# Shaping a minibinder against nucleoside 2-deoxyribosyltransferase

A tryptophan stands out at this site on bacterial nucleoside 2-deoxyribosyltransferase, beside a mostly helical surface that mixes hydrophobic and charged side chains. The binder is a 91-residue helical miniprotein. All structures and binding changes here are computed predictions, not observations.

Target sequence: MKIYLAGPIFQCEDHECINWREEVKNSLDKIEVIDPMVRDYRETTNKDFKKIVESDKTEVDASDILLAYCTKPSAGTSMEVLYAWENGKKVYVITENGETSPWLLYHSHKVFKSIDEAIKYLHELSENS

Starting binder: GGSSLKMSKKEAAEMMEAFIMFLKEVMDEMEEEGESENSKEVMEMASEILQMPKSFIQSIKGMGEEVSEEAMEMFEEIFEKMFKMYMKLAQ

Co-folded model of the target and the binder:
């Protein structure tokens, strides 16, 4: 089981875009987690959005589940959610307080109110496989 | 069918602002890449979309806390166009 981590990257402090990803990766030690933040593009002097999009699409294609952290608006996260949905992947959304776009909720199979809920569910999935 | 979540005016505006920023960054990169067929097509798509999020933000200013059903249809149309451009970026 492979899980792709989708969430805001640009215009985020390190604790906004890194901490939740580290929590997921540390808590799901028997699950392969694909984290595009290993390619931290926020401070590169030569961004290449085509290559970023191509790499992210390739990693989503290789995953079984896209886990989206939707606590602040992100064009990139929204596009990745729709891409995964259109390509038959499981789409799970984390939204603190249940407040996010109805569009994103429509294009999801499960919604979690916290990172801990998502981790617990994914851990149980891995044990039953 | 079933229960649907309502989108607040604030959430809708914030998403459209994120789309505007993304579109501007894409257009800047396409100009830097020069005149490939893909870059020209993406530039045309981005420029065609750009006014839609701006117009959406203006159109909801007079609404209450939640966007109308008509505004949600416009939001969906913008989202679909953004996605088509996104899919083109890596071709």
């Amino acid at each position: 089981m492979k899980i792709y981590l989708a969430g805001p990257i640009f215009q985020c402090e390190d604790h906004e875009c890194i901490n939740w990803r580290e929590e997921v990766k540390n808590s799901l030690d028997k699950i392969e987690v694909i984290d595009p933040m290993v390619r931290d593009y926020r401070e590169t002097t030569n961004k290449d959005f085509k290559k970023i999009v191509e790499s992210d699409k390739t990693e989503v294609d290789a995953s079984d589940i896209l886990l989206a952290y939707c606590t602040k608006p992100s064009a990139g996260t929204s596009m990745e959610v729709l891409y995964a949905w259109e390509n038959g992947k499981k789409v799970y959304v984390i939204t603190e307080n249940g407040e996010t776009s109805p569009w994103l909720l429509y294009h999801s199979h499960k919604v979690f109110k916290s990172i801990d809920e998502a981790i617990k569910y994914l851990h149980e999935l891995s044990e039953n496989s | 069918g079933g229960s649907s979540l309502k989108m607040s005016k604030k959430e809708a505006a914030e998403m459209m602002e994120a789309f505007i920023m993304f579109l501007k960054e894409v257009m800047d990169e396409m100009e830097e890449e020069g005149e490939s067929e893909n870059s020209k097509e993406v530039m045309e798509m981005a420029s065609e979309i750009l006014q839609m999020p701006k117009s959406f933000i203006q159109s909801i200013k007079g609404m209450g806390e939640e966007v109308s059903e008509e505004a949600m249809e416009m939001f969906e149309e913008i989202f679909e166009k953004m996605f088509k451009m996104y899919m083109k970026l890596a071709q």

Each step modifies the best design so far and is compared with it. Substitutions come in threes, so individual explanations are inferences. Residues belong to the binder unless labelled as the target's.

## Step 1: Glu11→Asp, Met87→Ile, Ala90→Ile

Glu11 lies against the like-charged target Glu99, Met87 contacts target Lys57 and Tyr83, and Ala90 touches target Glu54. In this variant, the predicted interaction is preserved. Ile90 reaches target Lys57 and Tyr83, but position 87 loses its backbone hydrogen bond, so gains may offset losses. The starting design stays.

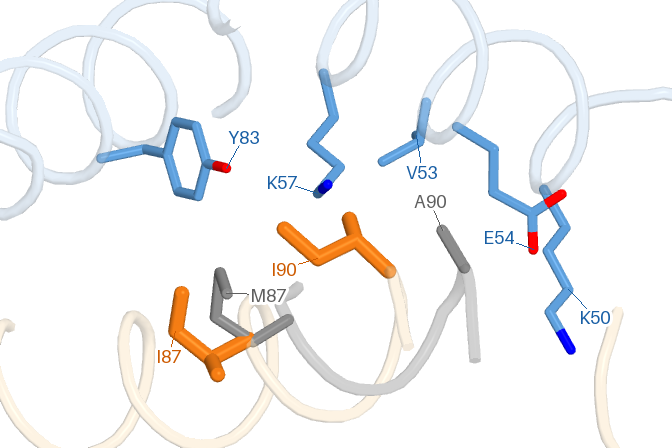
Ala90→Ile and Met87→Ile near target Glu54, Lys57 and Tyr83, with old side chains gray, new ones orange and target residues blue. In every panel, a dashed line is a polar contact in that particular model; the text goes by what most predictions agree on, which may be fewer bonds.

## Step 2: Glu29→Arg, Phe75→Arg, Tyr86→Phe

Glu29 contacts target Asp48 and Phe49, Phe75 grazes target Ser101, and Tyr86 rests on target Val53, Lys57 and Met79. With these substitutions, the modelled grip is far worse. No reliable pose emerges; arginine may be a poor substitute for the hydrophobic ring at 75.

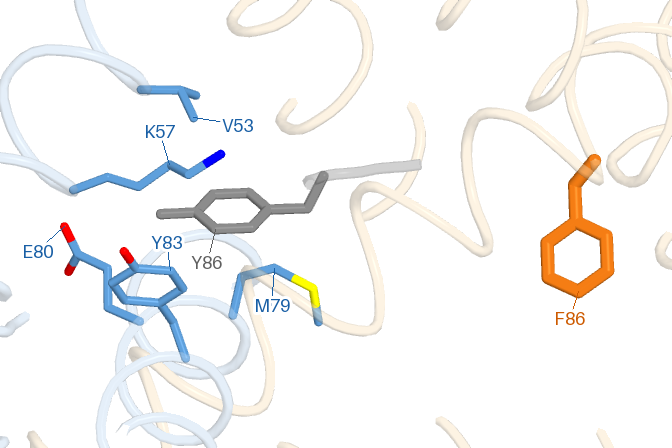
Tyr86→Phe, overlaid on the earlier pose, near target Val53, Lys57 and Met79.

## Step 3: Met15→Ile, Glu25→Ile, Phe79→Leu

Met15 touches target Pro73, Glu25 target Phe49, and Phe79 target Ser78, Met79, Leu82 and Trp103. The modelled interface is plausibly much less stable. Its geometry is uncertain, though branched leucine may fit the patch around target Trp103 poorly.

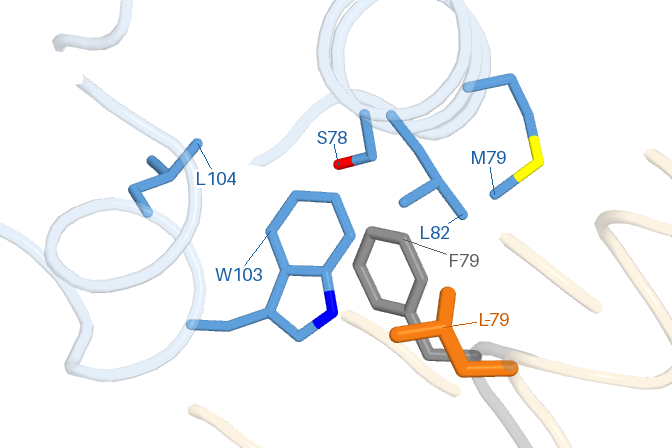
Phe79→Leu near target Ser78, Met79, Leu82 and Trp103.

## Step 4: Phe22→Leu, Glu80→Gln, Phe83→Asp

Phe22 sits on target Ala75, Glu80 brushes target Trp103, and Phe83 covers target Met79, Leu82, Tyr83 and Glu86. For predicted binding, the combination is strongly detrimental. The binder finds no convincing placement, perhaps because Asp83 brings a negative charge to a greasy patch edged by glutamate.

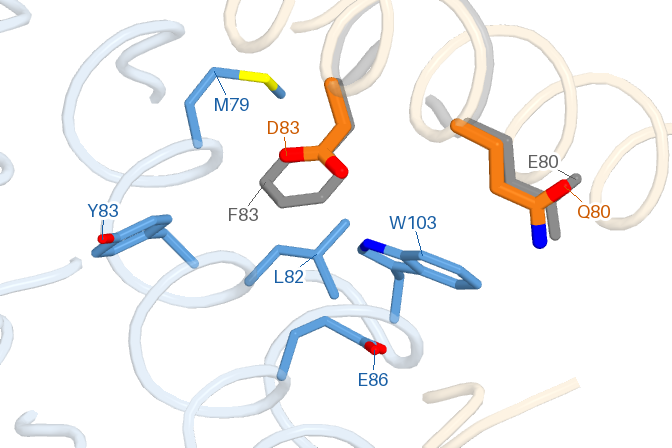
Phe83→Asp and Glu80→Gln, overlaid on the earlier pose, near target Leu82, Glu86 and Trp103.

## Step 5: Met7→Val, Phe22→Ile, Phe79→Trp

Met7 touches target Pro102, Phe22 target Ala75, and Phe79 the patch around target Trp103. The variant is predicted to perform far worse than the best design so far. The pose is unresolved; tryptophan might crowd position 79 while isoleucine underfills 22.

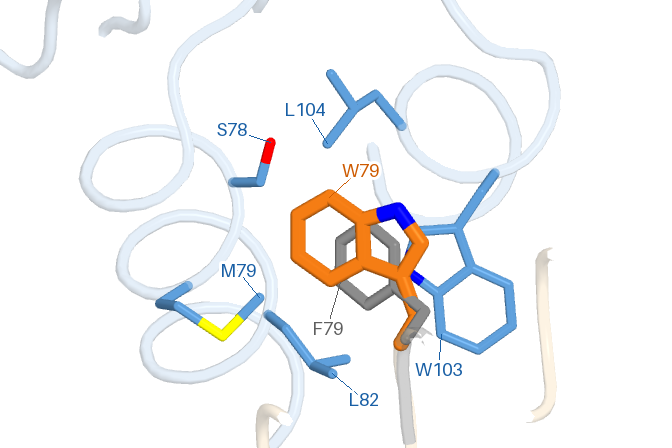
Phe79→Trp, overlaid on the earlier pose, near target Met79, Leu82 and Trp103.

## Step 6: Met21→Gln, Phe79→Met, Leu89→Ile

Met21 contacts target Gln11, Phe79 the same Trp103 patch, and Leu89 target Val53. In this variant, the predicted interaction is strengthened. Gln21 makes no lasting contact, Met79 and Phe75 share target Trp103, and Ile89 spans target Phe49, Lys50 and Val53. Flexible methionine may let the helix settle more comfortably. All three substitutions carry forward.

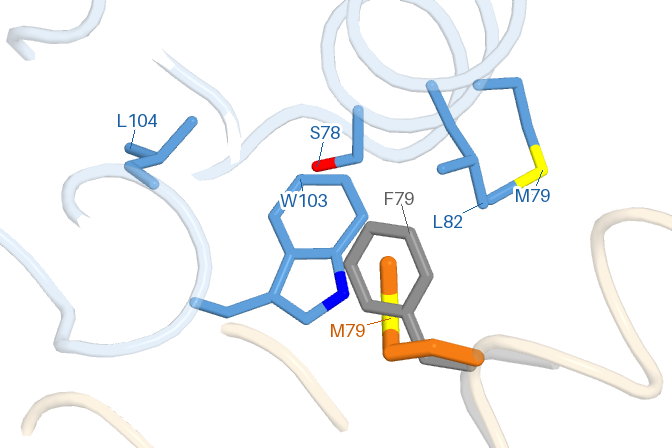
Phe79→Met near target Ser78, Met79, Leu82 and Trp103.

## Step 7: Phe22→Ile, Glu25→Ser, Phe75→Leu

Phe22 rests on target Ala75, Glu25 skims target Gln11, and Phe75 now meets target Trp103. This binder is expected to grip far worse. It has no dependable pose, possibly because two aromatic packing surfaces disappear together.

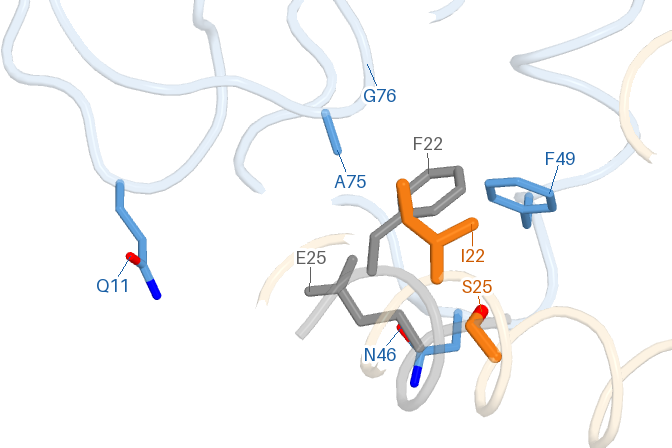
Phe22→Ile and Glu25→Ser near target Gln11, Phe49 and Ala75.

## Step 8: Glu29→Gln, Glu33→Gln, Ile89→Val

Glu29 touches target Phe49, Glu33 forms a salt bridge with target Lys50, and Ile89 contacts target Phe49, Lys50 and Val53. The modelled interface is plausibly less stable. Gln29 and Val89 keep those partners, but neutral Gln33 cannot form the salt bridge, a likely cost.

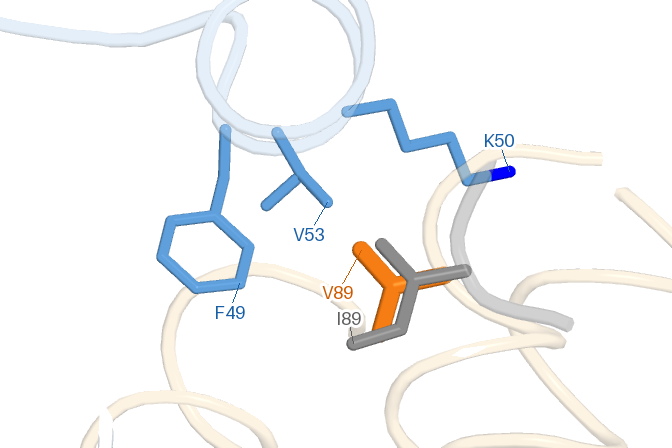
Ile89→Val near target Phe49, Lys50 and Val53.

## Step 9: Glu14→Leu, Met15→Lys, Phe75→Gln

Glu14 grazes target Pro73, Met15 leans on it, and Phe75 contacts target Trp103. For predicted binding, these changes are highly detrimental. Leu14 and Lys15 only brush the target, and Gln75 loses steady contact, suggesting that hydrophobic packing is missed at both spots.

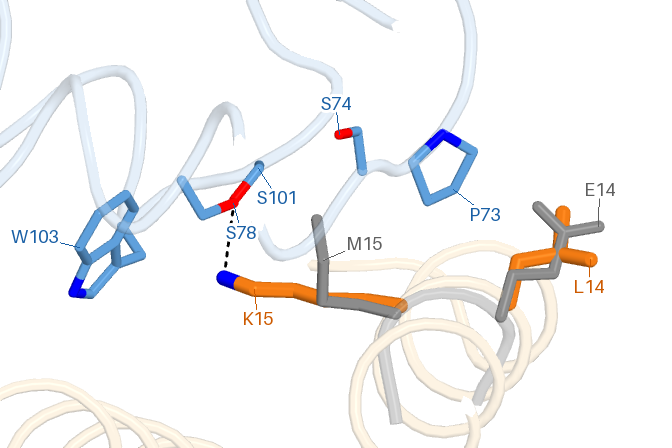
Met15→Lys and Glu14→Leu near target Pro73, Ser101 and Trp103.

## Step 10: Met15→Leu, Phe19→Pro, Ile89→Gln

Met15 touches target Pro73, Phe19 target Ala75, and Ile89 the patch around target Val53. The variant performs far worse in the prediction. No clear binding mode remains. Proline, lacking a backbone NH, probably disrupts the first helix.

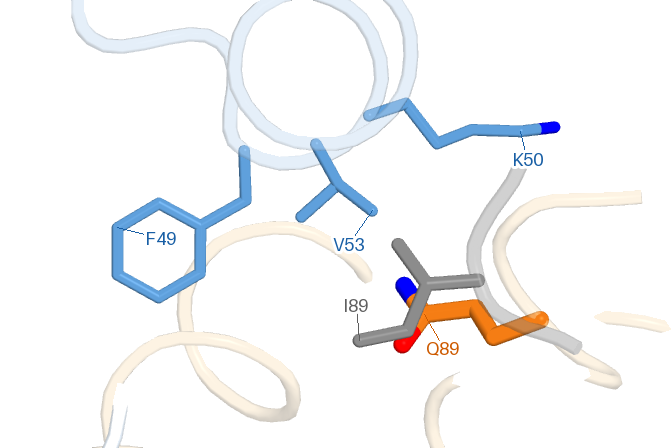
Ile89→Gln, overlaid on the earlier pose, near target Phe49, Lys50 and Val53.

## Step 11: Leu5→Ile, Glu33→Lys, Ile89→Leu

Leu5 contacts target Pro102 and Leu105, Glu33 pairs with target Lys50, and Ile89 sits by target Val53. The predicted interaction is weakened. Ile5 touches target Pro102 and Tyr106, and Leu89 keeps its partners. Lys33 pairs with target Asp48 instead, while Asn38 loses its hydrogen bond to target Lys50. The new pairing may not repay those losses.

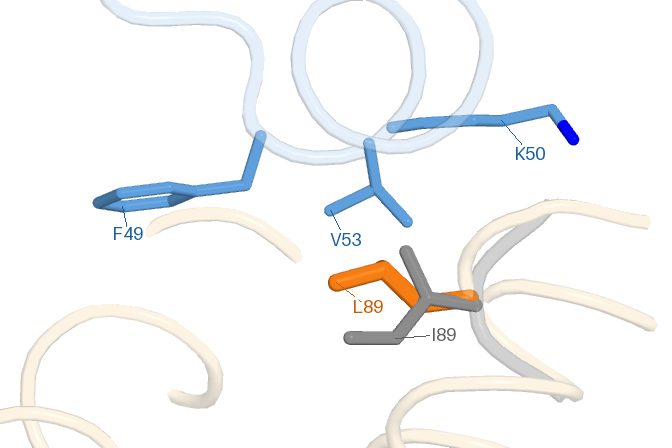
Ile89→Leu near target Phe49, Lys50 and Val53.

## Step 12: Glu11→Lys, Phe22→Leu, Ile89→Ala

Glu11 hydrogen-bonds to the backbone of target Ser101, Phe22 touches target Ala75, and Ile89 spans target Phe49, Lys50 and Val53. The modelled grip is much worse. Lys11 reaches target Glu99 without a salt bridge, Leu22 keeps its partner, and Ala89 retains only target Phe49. Shrinking two hydrophobic side chains probably loosens the fit.

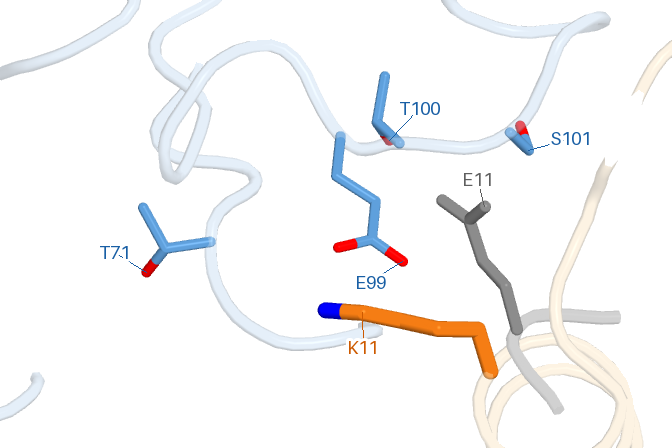
Glu11→Lys near target Glu99, Thr100 and Ser101.

## Step 13: Met30→Gln, Tyr86→Asn, Ile89→Val

Met30 touches target Lys50, Tyr86 covers target Val53, Lys57, Met79 and Tyr83, and Ile89 adjoins it on target Val53. The computed interface is plausibly far less stable. Its arrangement is uncertain, but small, polar asparagine is unlikely to replace a ring bridging two target helices.

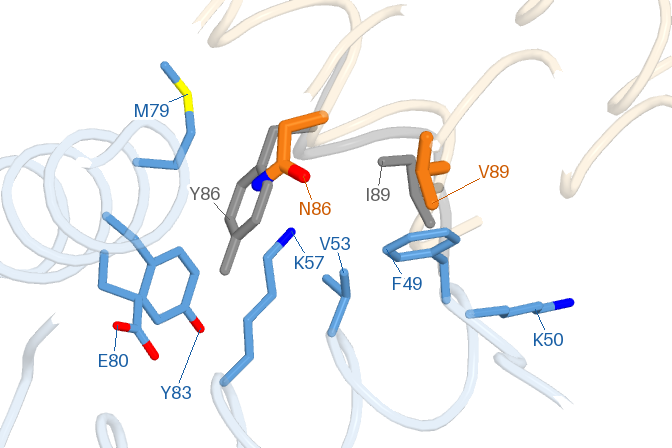
Tyr86→Asn and Ile89→Val near target Val53, Lys57, Met79 and Tyr83.

## Step 14: Met7→Val, Glu33→Asp, Phe83→Glu

Met7 contacts target Ser101 and Pro102, Glu33 target Lys50, and Phe83 the patch around target Leu82. The predicted effect on binding is strongly detrimental, and the pose shifts. Val7 retains target Pro102 and Asp33 keeps the salt bridge. Glu83 loses target Met79 and Tyr83 and faces target Glu86, making lost packing and repulsion likely causes.

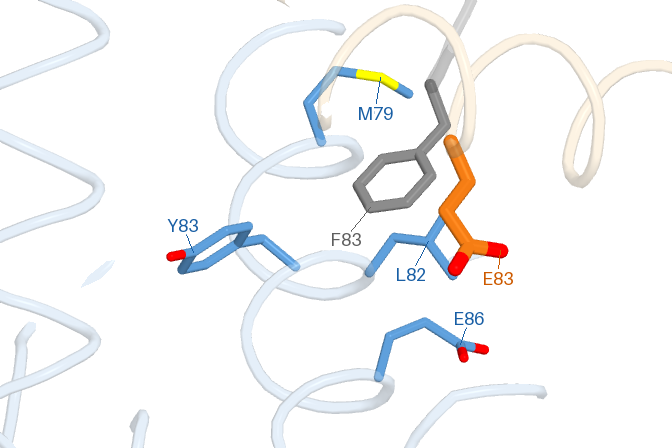
Phe83→Glu near target Met79, Leu82, Tyr83 and Glu86.

## Step 15: Glu11→Val, Phe22→Asn, Glu33→Gln

Glu11 bonds to target Ser101, Phe22 rests on target Ala75, and Glu33 pairs with target Lys50. The variant is predicted to fall far below the best design so far. Val11 touches only target Glu99, Asn22 stays on target Ala75, and the salt bridge disappears. Losing polar links along with a ring probably adds up.

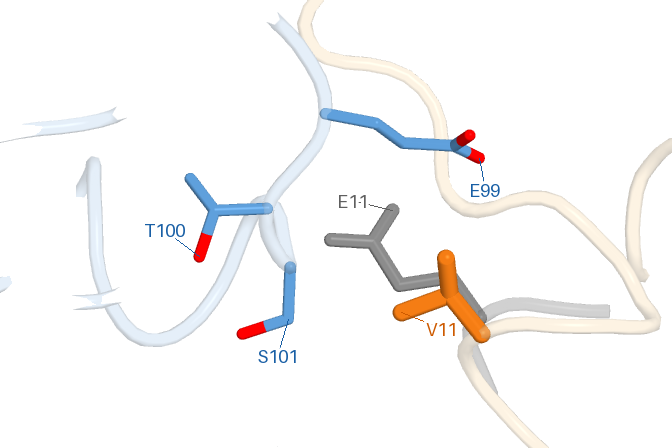
Glu11→Val near target Glu99, Thr100 and Ser101.

## Step 16: Glu11→Leu, Glu14→Gln, Met15→Glu

Glu11 bonds to target Ser101, while Glu14 lightly and Met15 more fully touch target Pro73. The predicted interaction is strengthened. Leu11 lies along target Glu99, Thr100 and Ser101, Gln14 and Glu15 both contact target Pro73, and Ser8 gains hydrogen bonds to target Glu99. Uncharged leucine may suit this acidic loop while reaching further than valine. All three carry forward.

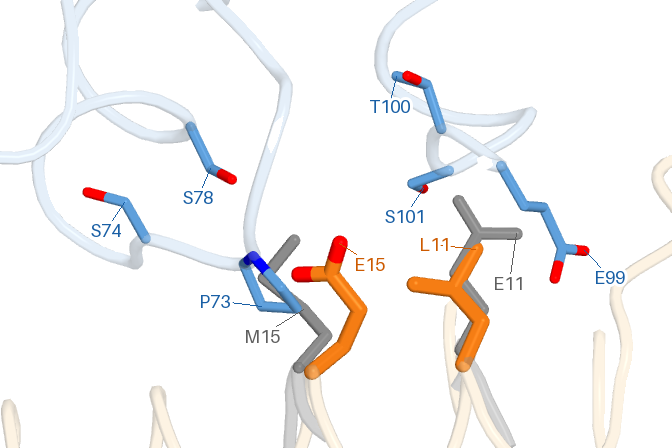
Glu11→Leu and Met15→Glu near target Pro73, Glu99, Thr100 and Ser101.

## Step 17: Glu15→Tyr, Tyr86→Met, Ala90→His

Glu15 touches target Pro73, Tyr86 bridges two target helices, and Ala90 meets target Lys50 and Glu54. This binder is expected to grip much worse. Tyr15 keeps its partner and His90 touches target Val53, Glu54 and Lys57, but Met86 retains only target Met79. The lost bridge is the likeliest explanation.

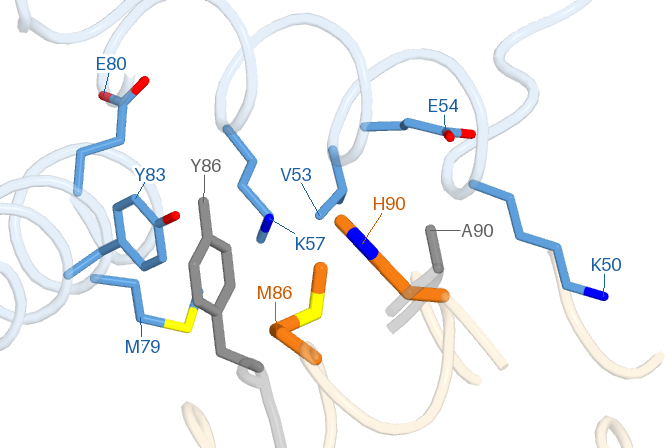
Tyr86→Met and Ala90→His near target Val53, Glu54, Lys57 and Met79.

## Step 18: Ser8→Tyr, Glu29→Thr, Ile89→Gln

Ser8 hydrogen-bonds to target Glu99, Glu29 touches target Phe49, and Ile89 contacts target Lys50, Val53 and Lys57. The modelled interface is plausibly much less stable. No trustworthy pose results; tyrosine may be too bulky for serine's close bonding, and glutamine too polar for position 89.

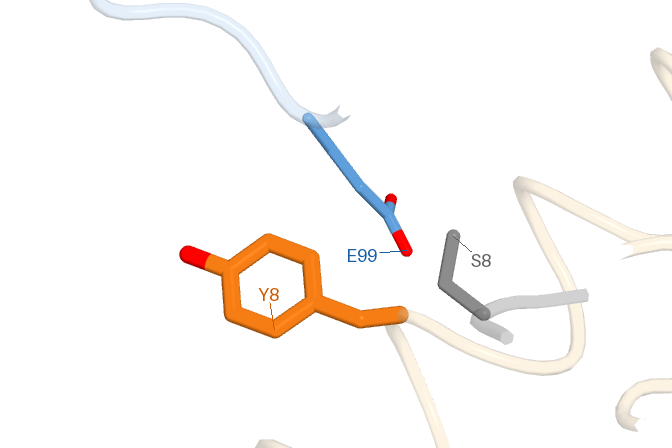
Ser8→Tyr, overlaid on the earlier pose, near target Glu99.

## Step 19: Phe22→Trp, Glu25→Phe, Glu29→Ser

Phe22 contacts target Phe49 and Ala75, Glu25 has no lasting partner, and Glu29 touches target Phe49. For predicted binding, this set is beneficial. Trp22 extends to target Met79, Phe25 meets target Asn46 and Phe49, and Ser29 hydrogen-bonds to the backbone of target Asn46. The rings probably bury target Phe49 more fully, and removing two glutamates may ease repulsion near target Asp48. All three are kept.

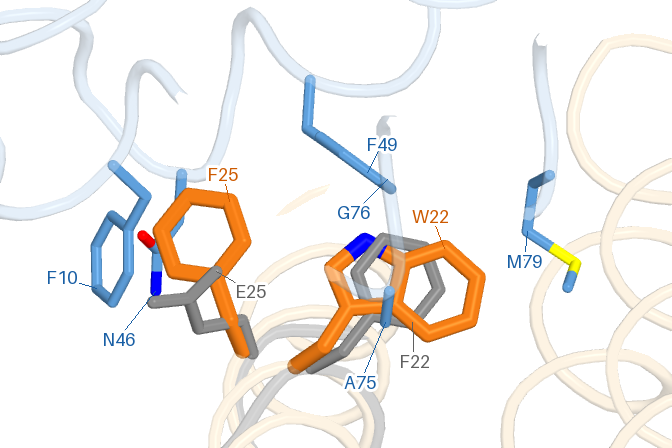
Phe22→Trp and Glu25→Phe near target Asn46, Phe49, Ala75 and Met79.

## The resulting design

The best design combines steps 6, 16 and 19. It is predicted to bind far better than the start, with a confidently modelled interface.

Final binder: GGSSLKMSKKLAAQEMEAFIQWLKFVMDSMEEEGESENSKEVMEMASEILQMPKSFIQSIKGMGEEVSEEAMEMFEEIMEKMFKMYMKIAQ

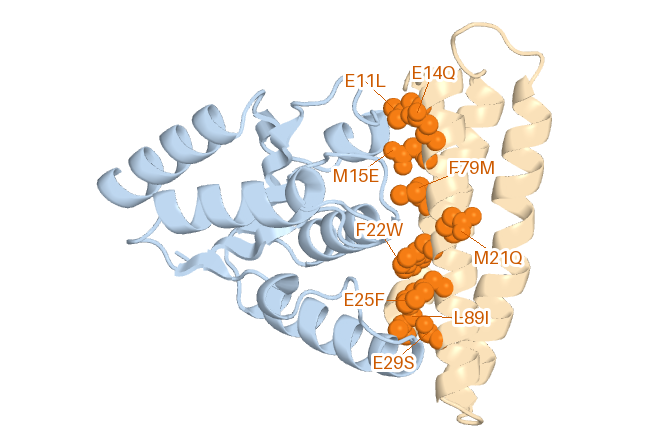
The final complex, with the target pale blue, the binder pale orange and side chains that differ from the start as orange spheres.

## What this target wants

The predictions favor a broad hydrophobic face: Trp22 and Phe25 around target Phe49, Phe75 and flexible Met79 on target Trp103, Phe83 over target Met79 and Leu82, Tyr86 bridging target Val53 and Tyr83, and Ile89 beside it. At the edges, they favor Leu11 along the target Glu99 loop, hydrogen bonds from small Ser8 and Ser29, and acidic Glu33 facing target Lys50.

They disfavor acids at 83, smaller side chains at 22, polar ones at 75 and 89, loss of tyrosine at 86, and proline within the first helix. No substitution was tested alone, so the preferences that recur across several steps deserve the most weight.